Sequence substitutions in a minibinder against an AraC family regulator

The target is an AraC family transcriptional regulator from Bacillota.

Target sequence: MDKFLFINVMITFIETRIKRKIDYDELVYETGFSLPYIRELFQCQMNKSLYRYILERKIANAAFECRYTDRSLLSIGMSYGFNNADAFTRAFKRIVGTTPSELRKMDITIRRTKLCAGVYGIELFILNDKTMKGKGKNEE

Starting binder sequence: SREFLIALAEYIMEARARIAALEDPEKRERAQEALADRIPGMSDSPKSEWKEEFERMKALMERLIS

Modelled complex:
Amino acid sequence: MDKFLFINVMITFIETRIKRKIDYDELVYETGFSLPYIRELFQCQMNKSLYRYILERKIANAAFECRYTDRSLLSIGMSYGFNNADAFTRAFKRIVGTTPSELRKMDITIRRTKLCAGVYGIELFILNDKTMKGKGKNEE
Amino acid sequence: SREFLIALAEYIMEARARIAALEDPEKRERAQEALADRIPGMSDSPKSEWKEEFERMKALMERLIS
């Protein structure tokens, strides 16, 4: 399997399971590659760790649901594998730049127009750095 | 299965290329959004239904791209 096909197979696996907990044993079974190899290749091709990519994709999908559905924020967070609202809110704010409840109130457009190749969806959801940034949050 | 995962990935790659070639920006965006919606939507279905979901996705995409 060439690297271009492989990375798209990996992305497809993740995206079809994005609303659940990602099972790494299933990933190894379905792709036929060891987890260390998968992680190394993903880092090389995507310039981003597998864990970070999955987290960003979960948050991007959660942001779309926060903006365009009436689902409770707790229900949305749980559907993406967060077990408590604080963990969801912190991860969401770190990635999107605002809280889920604040995003829900914003009059902005969130689009699902980027597929396969990873980070394009995240770029669509990082829209507003309007005024003051929290100091010391840029290190992680 | 691995065979299913590979077939789905190959279809998505081909669909993305066909969508990018569309000249009408509104048609291109509708097709992009439909494809982007269907893939995470598979998470809402049991795996036993994924072959049917894939066929439905292909039928929808043909309507939007053609």
């Amino acid at each position: 399997m060439d690297k271009f096909l492989f990375i798209n197979v990996m992305i497809t696996f993740i995206e079809t399971r994005i609303k659940r907990k990602i099972d790494y044993d299933e990933l190894v079974y379905e792709t036929g590659f060891s987890l260390p190899y998968i992680r190394e290749l993903f880092q090389c091709q995507m310039n981003k760790s597998l864990y970070r990519y999955i987290l960003e994709r979960k948050i991007a999908n959660a942001a779309f649901e926060c903006r365009y559905t009436d689902r409770s924020l707790l229900s949305i967070g749980m559907s993406y594998g967060f077990n408590n609202a604080d963990a969801f809110t912190r991860a969401f704010k770190r990635i999107v730049g605002t809280t889920p409840s604040e995003l829900r109130k914003m009059d902005i457009t969130i689009r699902r127009t980027k597929l396969c190749a990873g980070v394009y969806g995240i770029e669509l959801f990082i829209l507003n750095d309007k005024t003051m940034k929290g100091k010391g949050k840029n290190e992680e | 299965s691995r065979e299913f995962l590979i077939a789905l990935a190959e279809y998505i790659m081909e669909a993305r290329a066909r969508i990018a070639a569309l000249e009408d920006p509104e048609k291109r965006e509708r097709a992009q959004e439909a494809l982007a919606d269907r893939i995470p939507g598979m998470s809402d279905s049991p795996k036993s239904e994924w072959k049917e979901e894939f066929e439905r996705m292909k039928a929808l995409m043909e309507r939007l791209i053609s």

All structures here are predicted, and the effect of each substitution is deduced from a computed assessment of the interface, not from measurement.

The first mutant carries E29R and D37R in binder helix 2, and the predicted effect is strongly negative. In the starting design, which serves as the initial template, E29 forms a salt bridge with target R111 and D37 with target R112. The mutant cannot be placed reliably on the target. Repulsion between arginines is a plausible cause, although the two charge reversals are not tested separately.

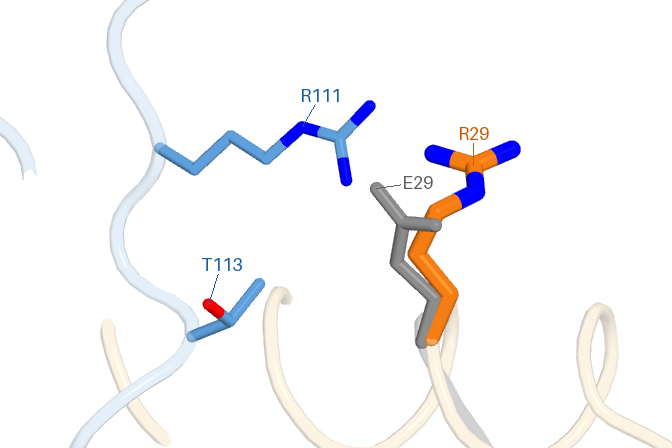
E29R is overlaid on the template's pose near target R111 and T113, with the old side chain in gray, the new one in orange and target residues in blue. Here and below, any dashes link polar atoms that lie close in one sampled model; some don't hold up in repeat predictions, and the text doesn't count them.

Combining D37N with I39T, also in helix 2, has a large negative predicted effect. Asparagine removes the charge that pairs with target R112, while threonine puts a smaller, more polar side chain where I39 rests against target E15 and T16. No dependable binding mode emerges, so neither change can be singled out.

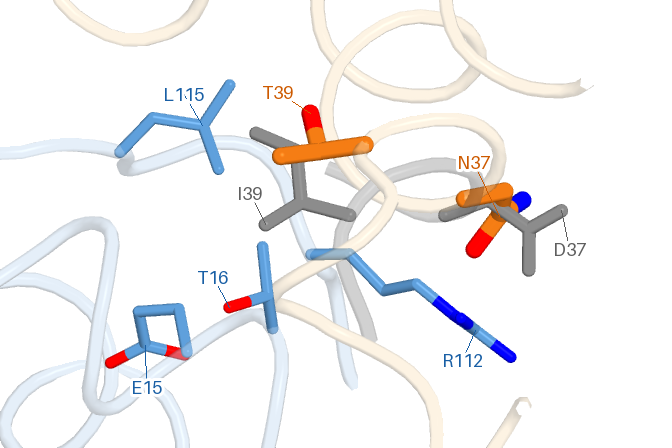
I39T and D37N are superimposed on the template's pose beside target E15, T16, R112 and L115.

For R2T in helix 1 with Q32V in helix 2, the predicted effect is again strongly negative. Binder R2 lies against target E30 and hydrogen bonds to the target backbone at E30 and T31, whereas Q32 only grazes target T113. Threonine may be too short to replace arginine, but the mutant's position is too uncertain to confirm this.

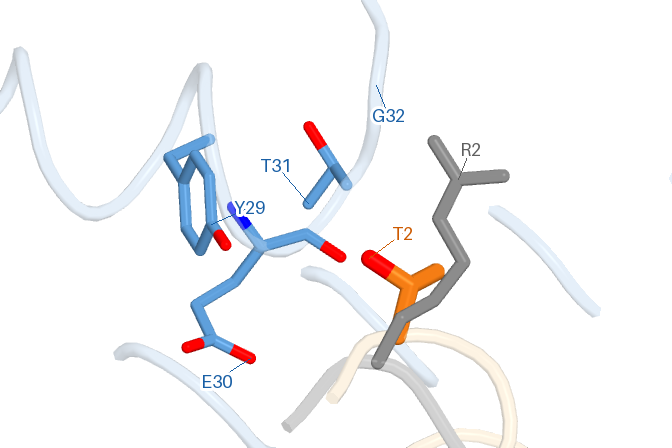
R2T is shown on the template's pose next to target Y29, E30, T31 and G32.

L5F in helix 1 and L35F in helix 2 together give a sharply negative predicted effect. Binder L5 sits against target V9, T12 and F13, and L35 has no persistent target contact. The mutant has no well-defined placement. An aromatic ring might crowd the patch around position 5 or disturb the binder's own packing at position 35.

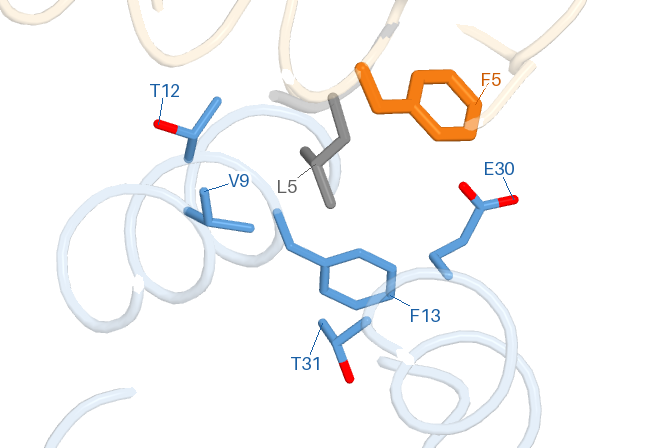
L5F is overlaid on the template's pose among target V9, T12, F13, E30 and T31.

The predicted effect of L5K with A36F is also negative by a wide margin. Lysine brings a charge to the largely nonpolar patch that L5 occupies, and phenylalanine adds bulk where A36, in helix 2, lies against target R112. Either could be disruptive, and there is no trustworthy model of the complex to distinguish them.

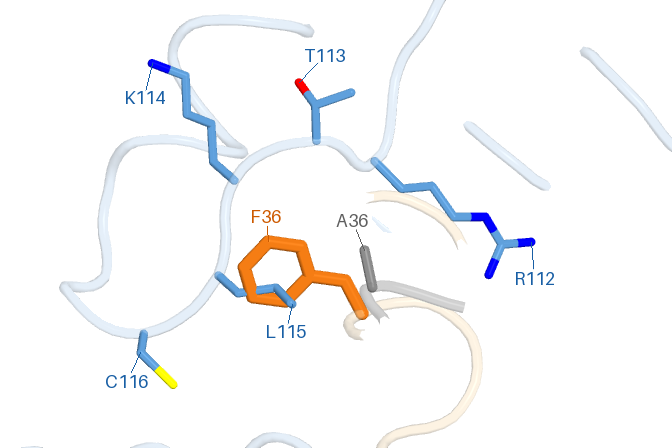
A36F is superimposed on the template's pose alongside target residues R112 to C116.

Pairing R16I in helix 1 with E33Y in helix 2 produces a large negative predicted effect. In the template, R16 only brushes target N8 and C116, and E33 leans on target T113. The mutant's placement is unresolved, and these modest contacts do not explain so large a loss.

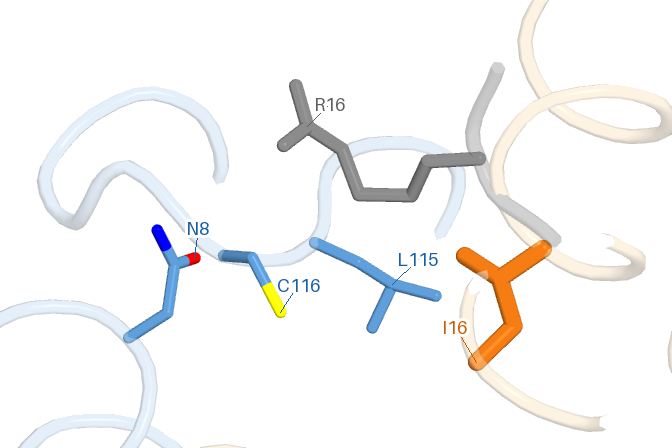
R16I is shown on the template's pose near target N8, L115 and C116.

With R16Q in helix 1 and P40V in helix 2, the predicted effect is positive. Both original residues make only glancing contact, whereas Q16 packs against target L115 and V40 against target N61. Binder M13, E33 and D44 gain packing on target L5, R111 and K19, respectively, although binder R2 and S43 lose some hydrogen bonds to the target backbone. Closer packing probably contributes, and replacing proline may make the helix more regular, but the credit belongs to the pair. This mutant becomes the template.

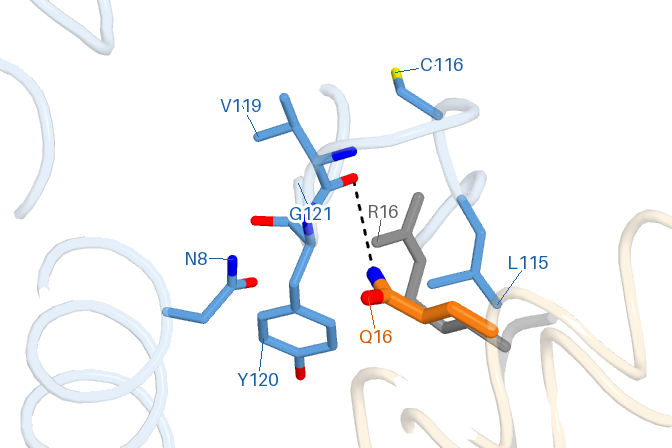
R16Q is shown with target N8, L115, C116 and V119 to G121.

Introducing A9P and E10G into helix 1 has a strongly negative predicted effect. P9 keeps the alanine's contacts with target V9 and T12 and adds target N8, while position 10 loses a faint contact with target L5. Despite some gains elsewhere, binder R2 loses packing and a backbone hydrogen bond with target E30, and binder L5 loses its packing on target T12. Proline and glycine both tend to destabilize helices, which suggests a distorted helix 1.

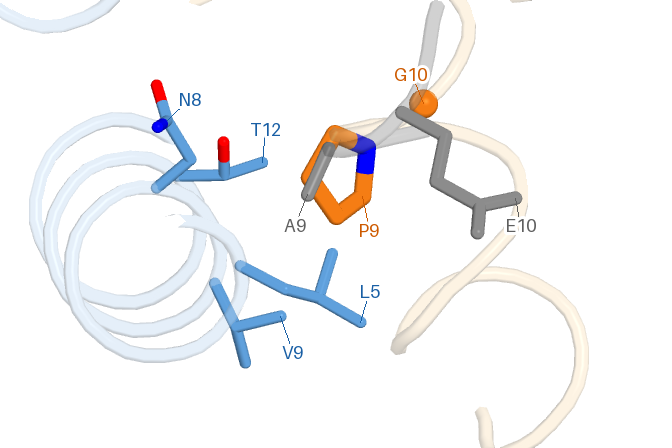
A9P and E10G are shown opposite target L5, N8, V9 and T12.

The helix 2 substitutions E29D and Q32H are neutral in their predicted effect. The shorter aspartate preserves the salt bridge with target R111. H32 gives up the glutamine's packing on target L115, while binder V40 gains contact with target I18. The contact at position 32 therefore seems dispensable here, and the template is retained.

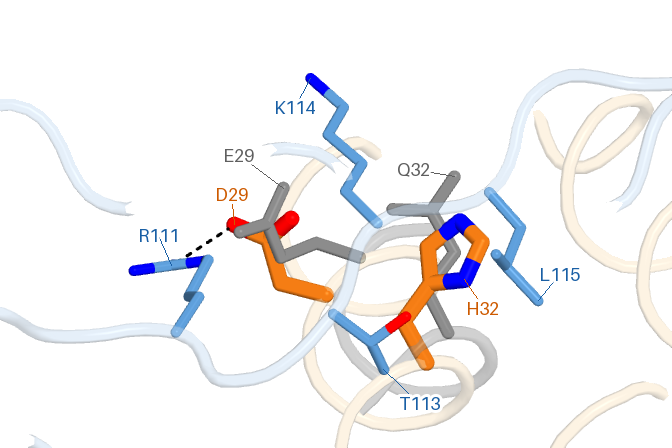
Q32H and E29D are shown beside target R111, T113, K114 and L115.

For I19F in helix 1 with I39W in helix 2, the predicted effect is strongly negative. W39 maintains the contact with target E15 and reaches target F125, and binder Q16 and E33 also gain interactions. Position 19 has no stable target contact before or after. The contacts do not account for the decline, though two larger side chains might strain the binder's fold or fit.

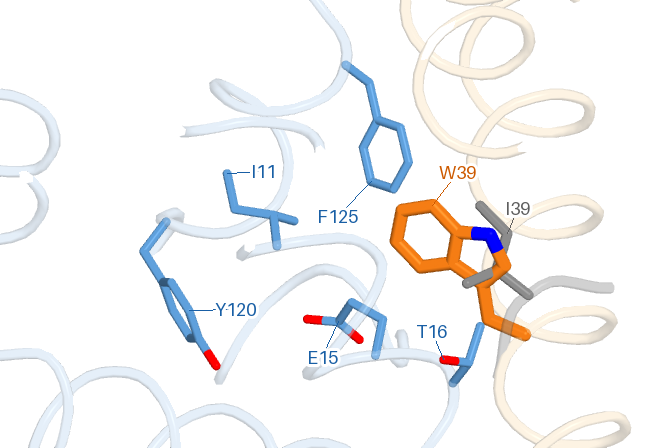
I39W is shown among target I11, E15, T16, Y120 and F125.

D37S in helix 2, together with S45W in the following loop, has a negligible predicted effect. S37 loses the salt bridge with target R112, and W45 loses the backbone hydrogen bond that S45 makes to target R20. New contacts may compensate, including a hydrogen bond from binder E33 to the backbone of target R112. An acid at position 37 thus appears unnecessary in this template, which stays unchanged.

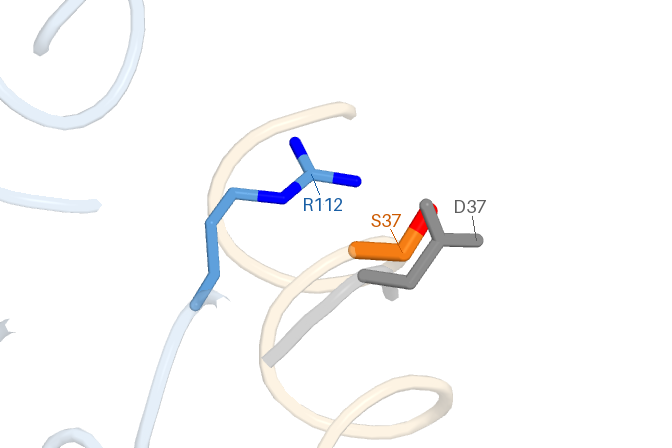
D37S is shown next to target R112.

The predicted effect of E29A with E33Q is likewise neutral. Alanine abolishes the salt bridge with target R111. Q33 exchanges packing on that arginine for packing on target F64 and a hydrogen bond to the backbone of target R112. The bridge at position 29 is either minor or offset by these gains, and neither substitution is kept.

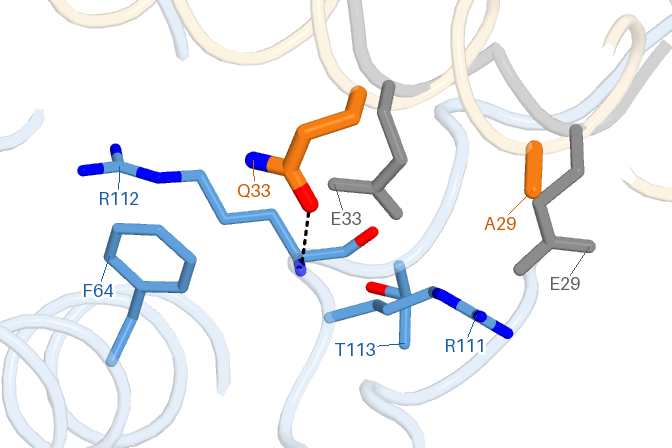
E33Q and E29A are shown with target F64, R111, R112 and T113.

P46D in the loop and K51E in helix 3 have essentially no predicted effect. Position 46 only skims target R20 as either proline or aspartate, and position 51 makes no lasting target contact. The added acids form no salt bridges with the target, which may explain why they bring no benefit. The template stands.

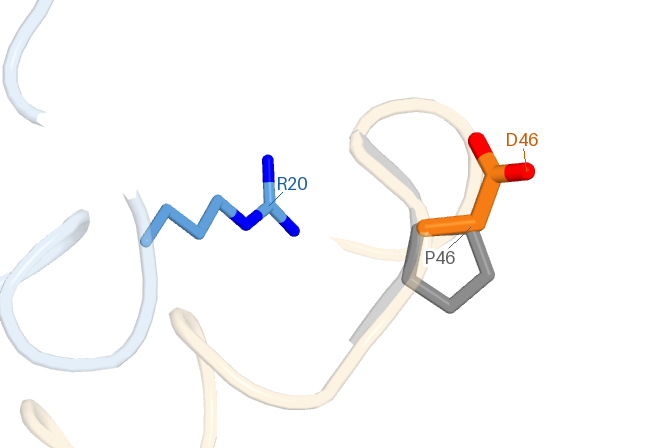
P46D is shown near target R20.

Substituting D37G and M42F in helix 2 gives a positive predicted effect. Glycine loses the salt bridge with target R112, but binder E33 now pairs with that arginine, packs against it and hydrogen bonds to its backbone. F42 retains the methionine's contact with target T16 and adds a hydrogen bond from its own backbone to target R20, while binder S43 loses packing on target R17. The gain may reflect a slight reseating of helix 2, with neither substitution isolated as the cause. Both enter the template.

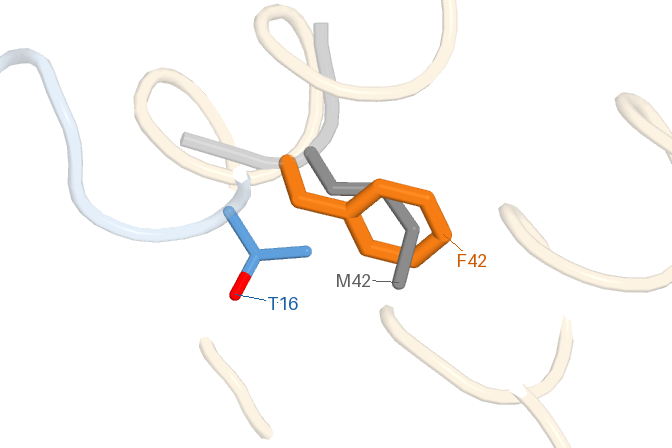
M42F is shown against target T16.

When S1K at the N terminus accompanies S43D in helix 2, the predicted effect is negative. Position 1 remains in marginal contact with target E30. Binder S43, by contrast, hydrogen bonds to the target backbone at T16, I18 and K19, and D43 trades this network for packing and a salt bridge with target R20. Binder I39 also loses its packing on target T16. The charge pair appears to be a poor replacement for a small hydroxyl that can both donate and accept hydrogen bonds.

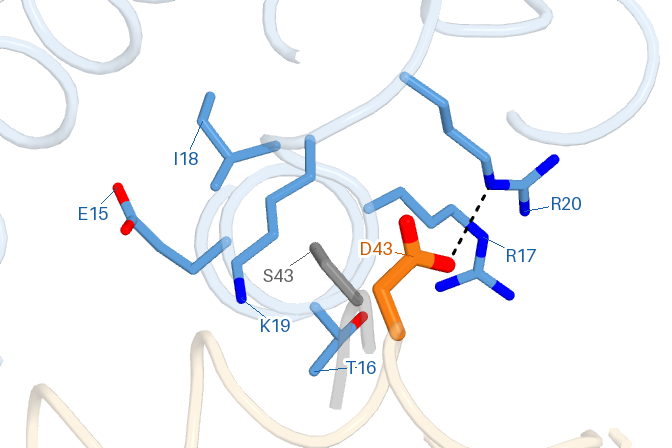
S43D is shown beside target residues E15 to R20.

L5V combined with S43A also has a negative predicted effect. The shorter valine scarcely reaches target V9, T12 and F13, against which leucine packs. A43 keeps the main-chain hydrogen bond with target T16 and the packing on target K19, but lacks the hydroxyl that bonds to the target backbone. Either loss could underlie the decline.

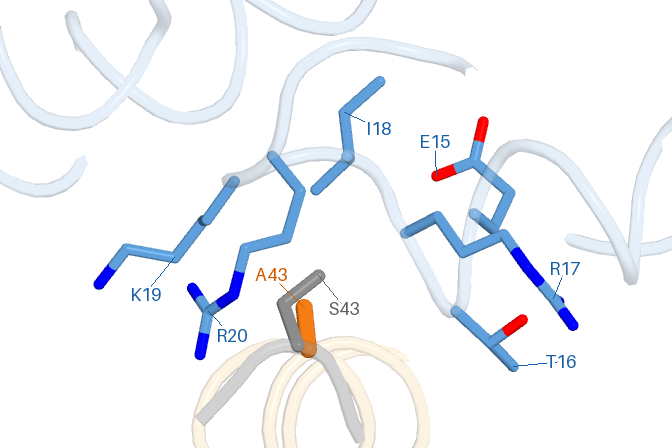
S43A is shown with target residues E15 to R20.

The best design carries R16Q, D37G, P40V and M42F. Their combined predicted effect relative to the start is strongly positive, and the interface is modelled with confidence.

Final binder sequence: SREFLIALAEYIMEAQARIAALEDPEKRERAQEALAGRIVGFSDSPKSEWKEEFERMKALMERLIS

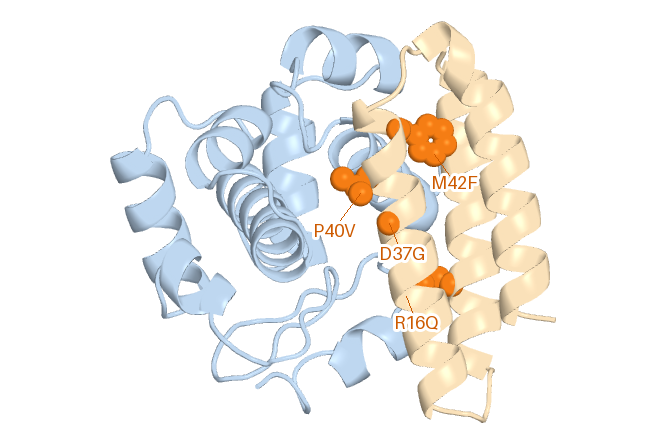
The whole final complex is shown with the target in pale blue, the binder in pale orange and the side chains that differ from the start as orange spheres.

Because the substitutions come in pairs, preferences at single positions remain inferences. In helix 1, the predictions favor a nonpolar face, with binder L5, L8, A9 and M13 covering the target helix from F4 to F13, and R2 reaching target E30. Leucine appears best suited to position 5, since mutants with a larger, smaller or charged residue there all fare worse. In helices 2 and 3, the favored design sets hydrophobic I39, V40, F42 and W50 against target E15 to K19, with serine at 43 bonding to the backbone of that segment. Binder D44 and K47 add salt bridges to target K19 and E26, although their importance is untested.

Near target R111 to L115, the predictions favor glutamine at binder position 16, glutamate or glutamine at 33 and a small residue at 36, while the acids at 29 and 37 can each be given up when residue 33 engages target R112. They argue against arginines facing the target's arginines, proline and glycine together within helix 1, extra bulk or polarity at positions 5 and 39, and loss of the hydroxyl at 43.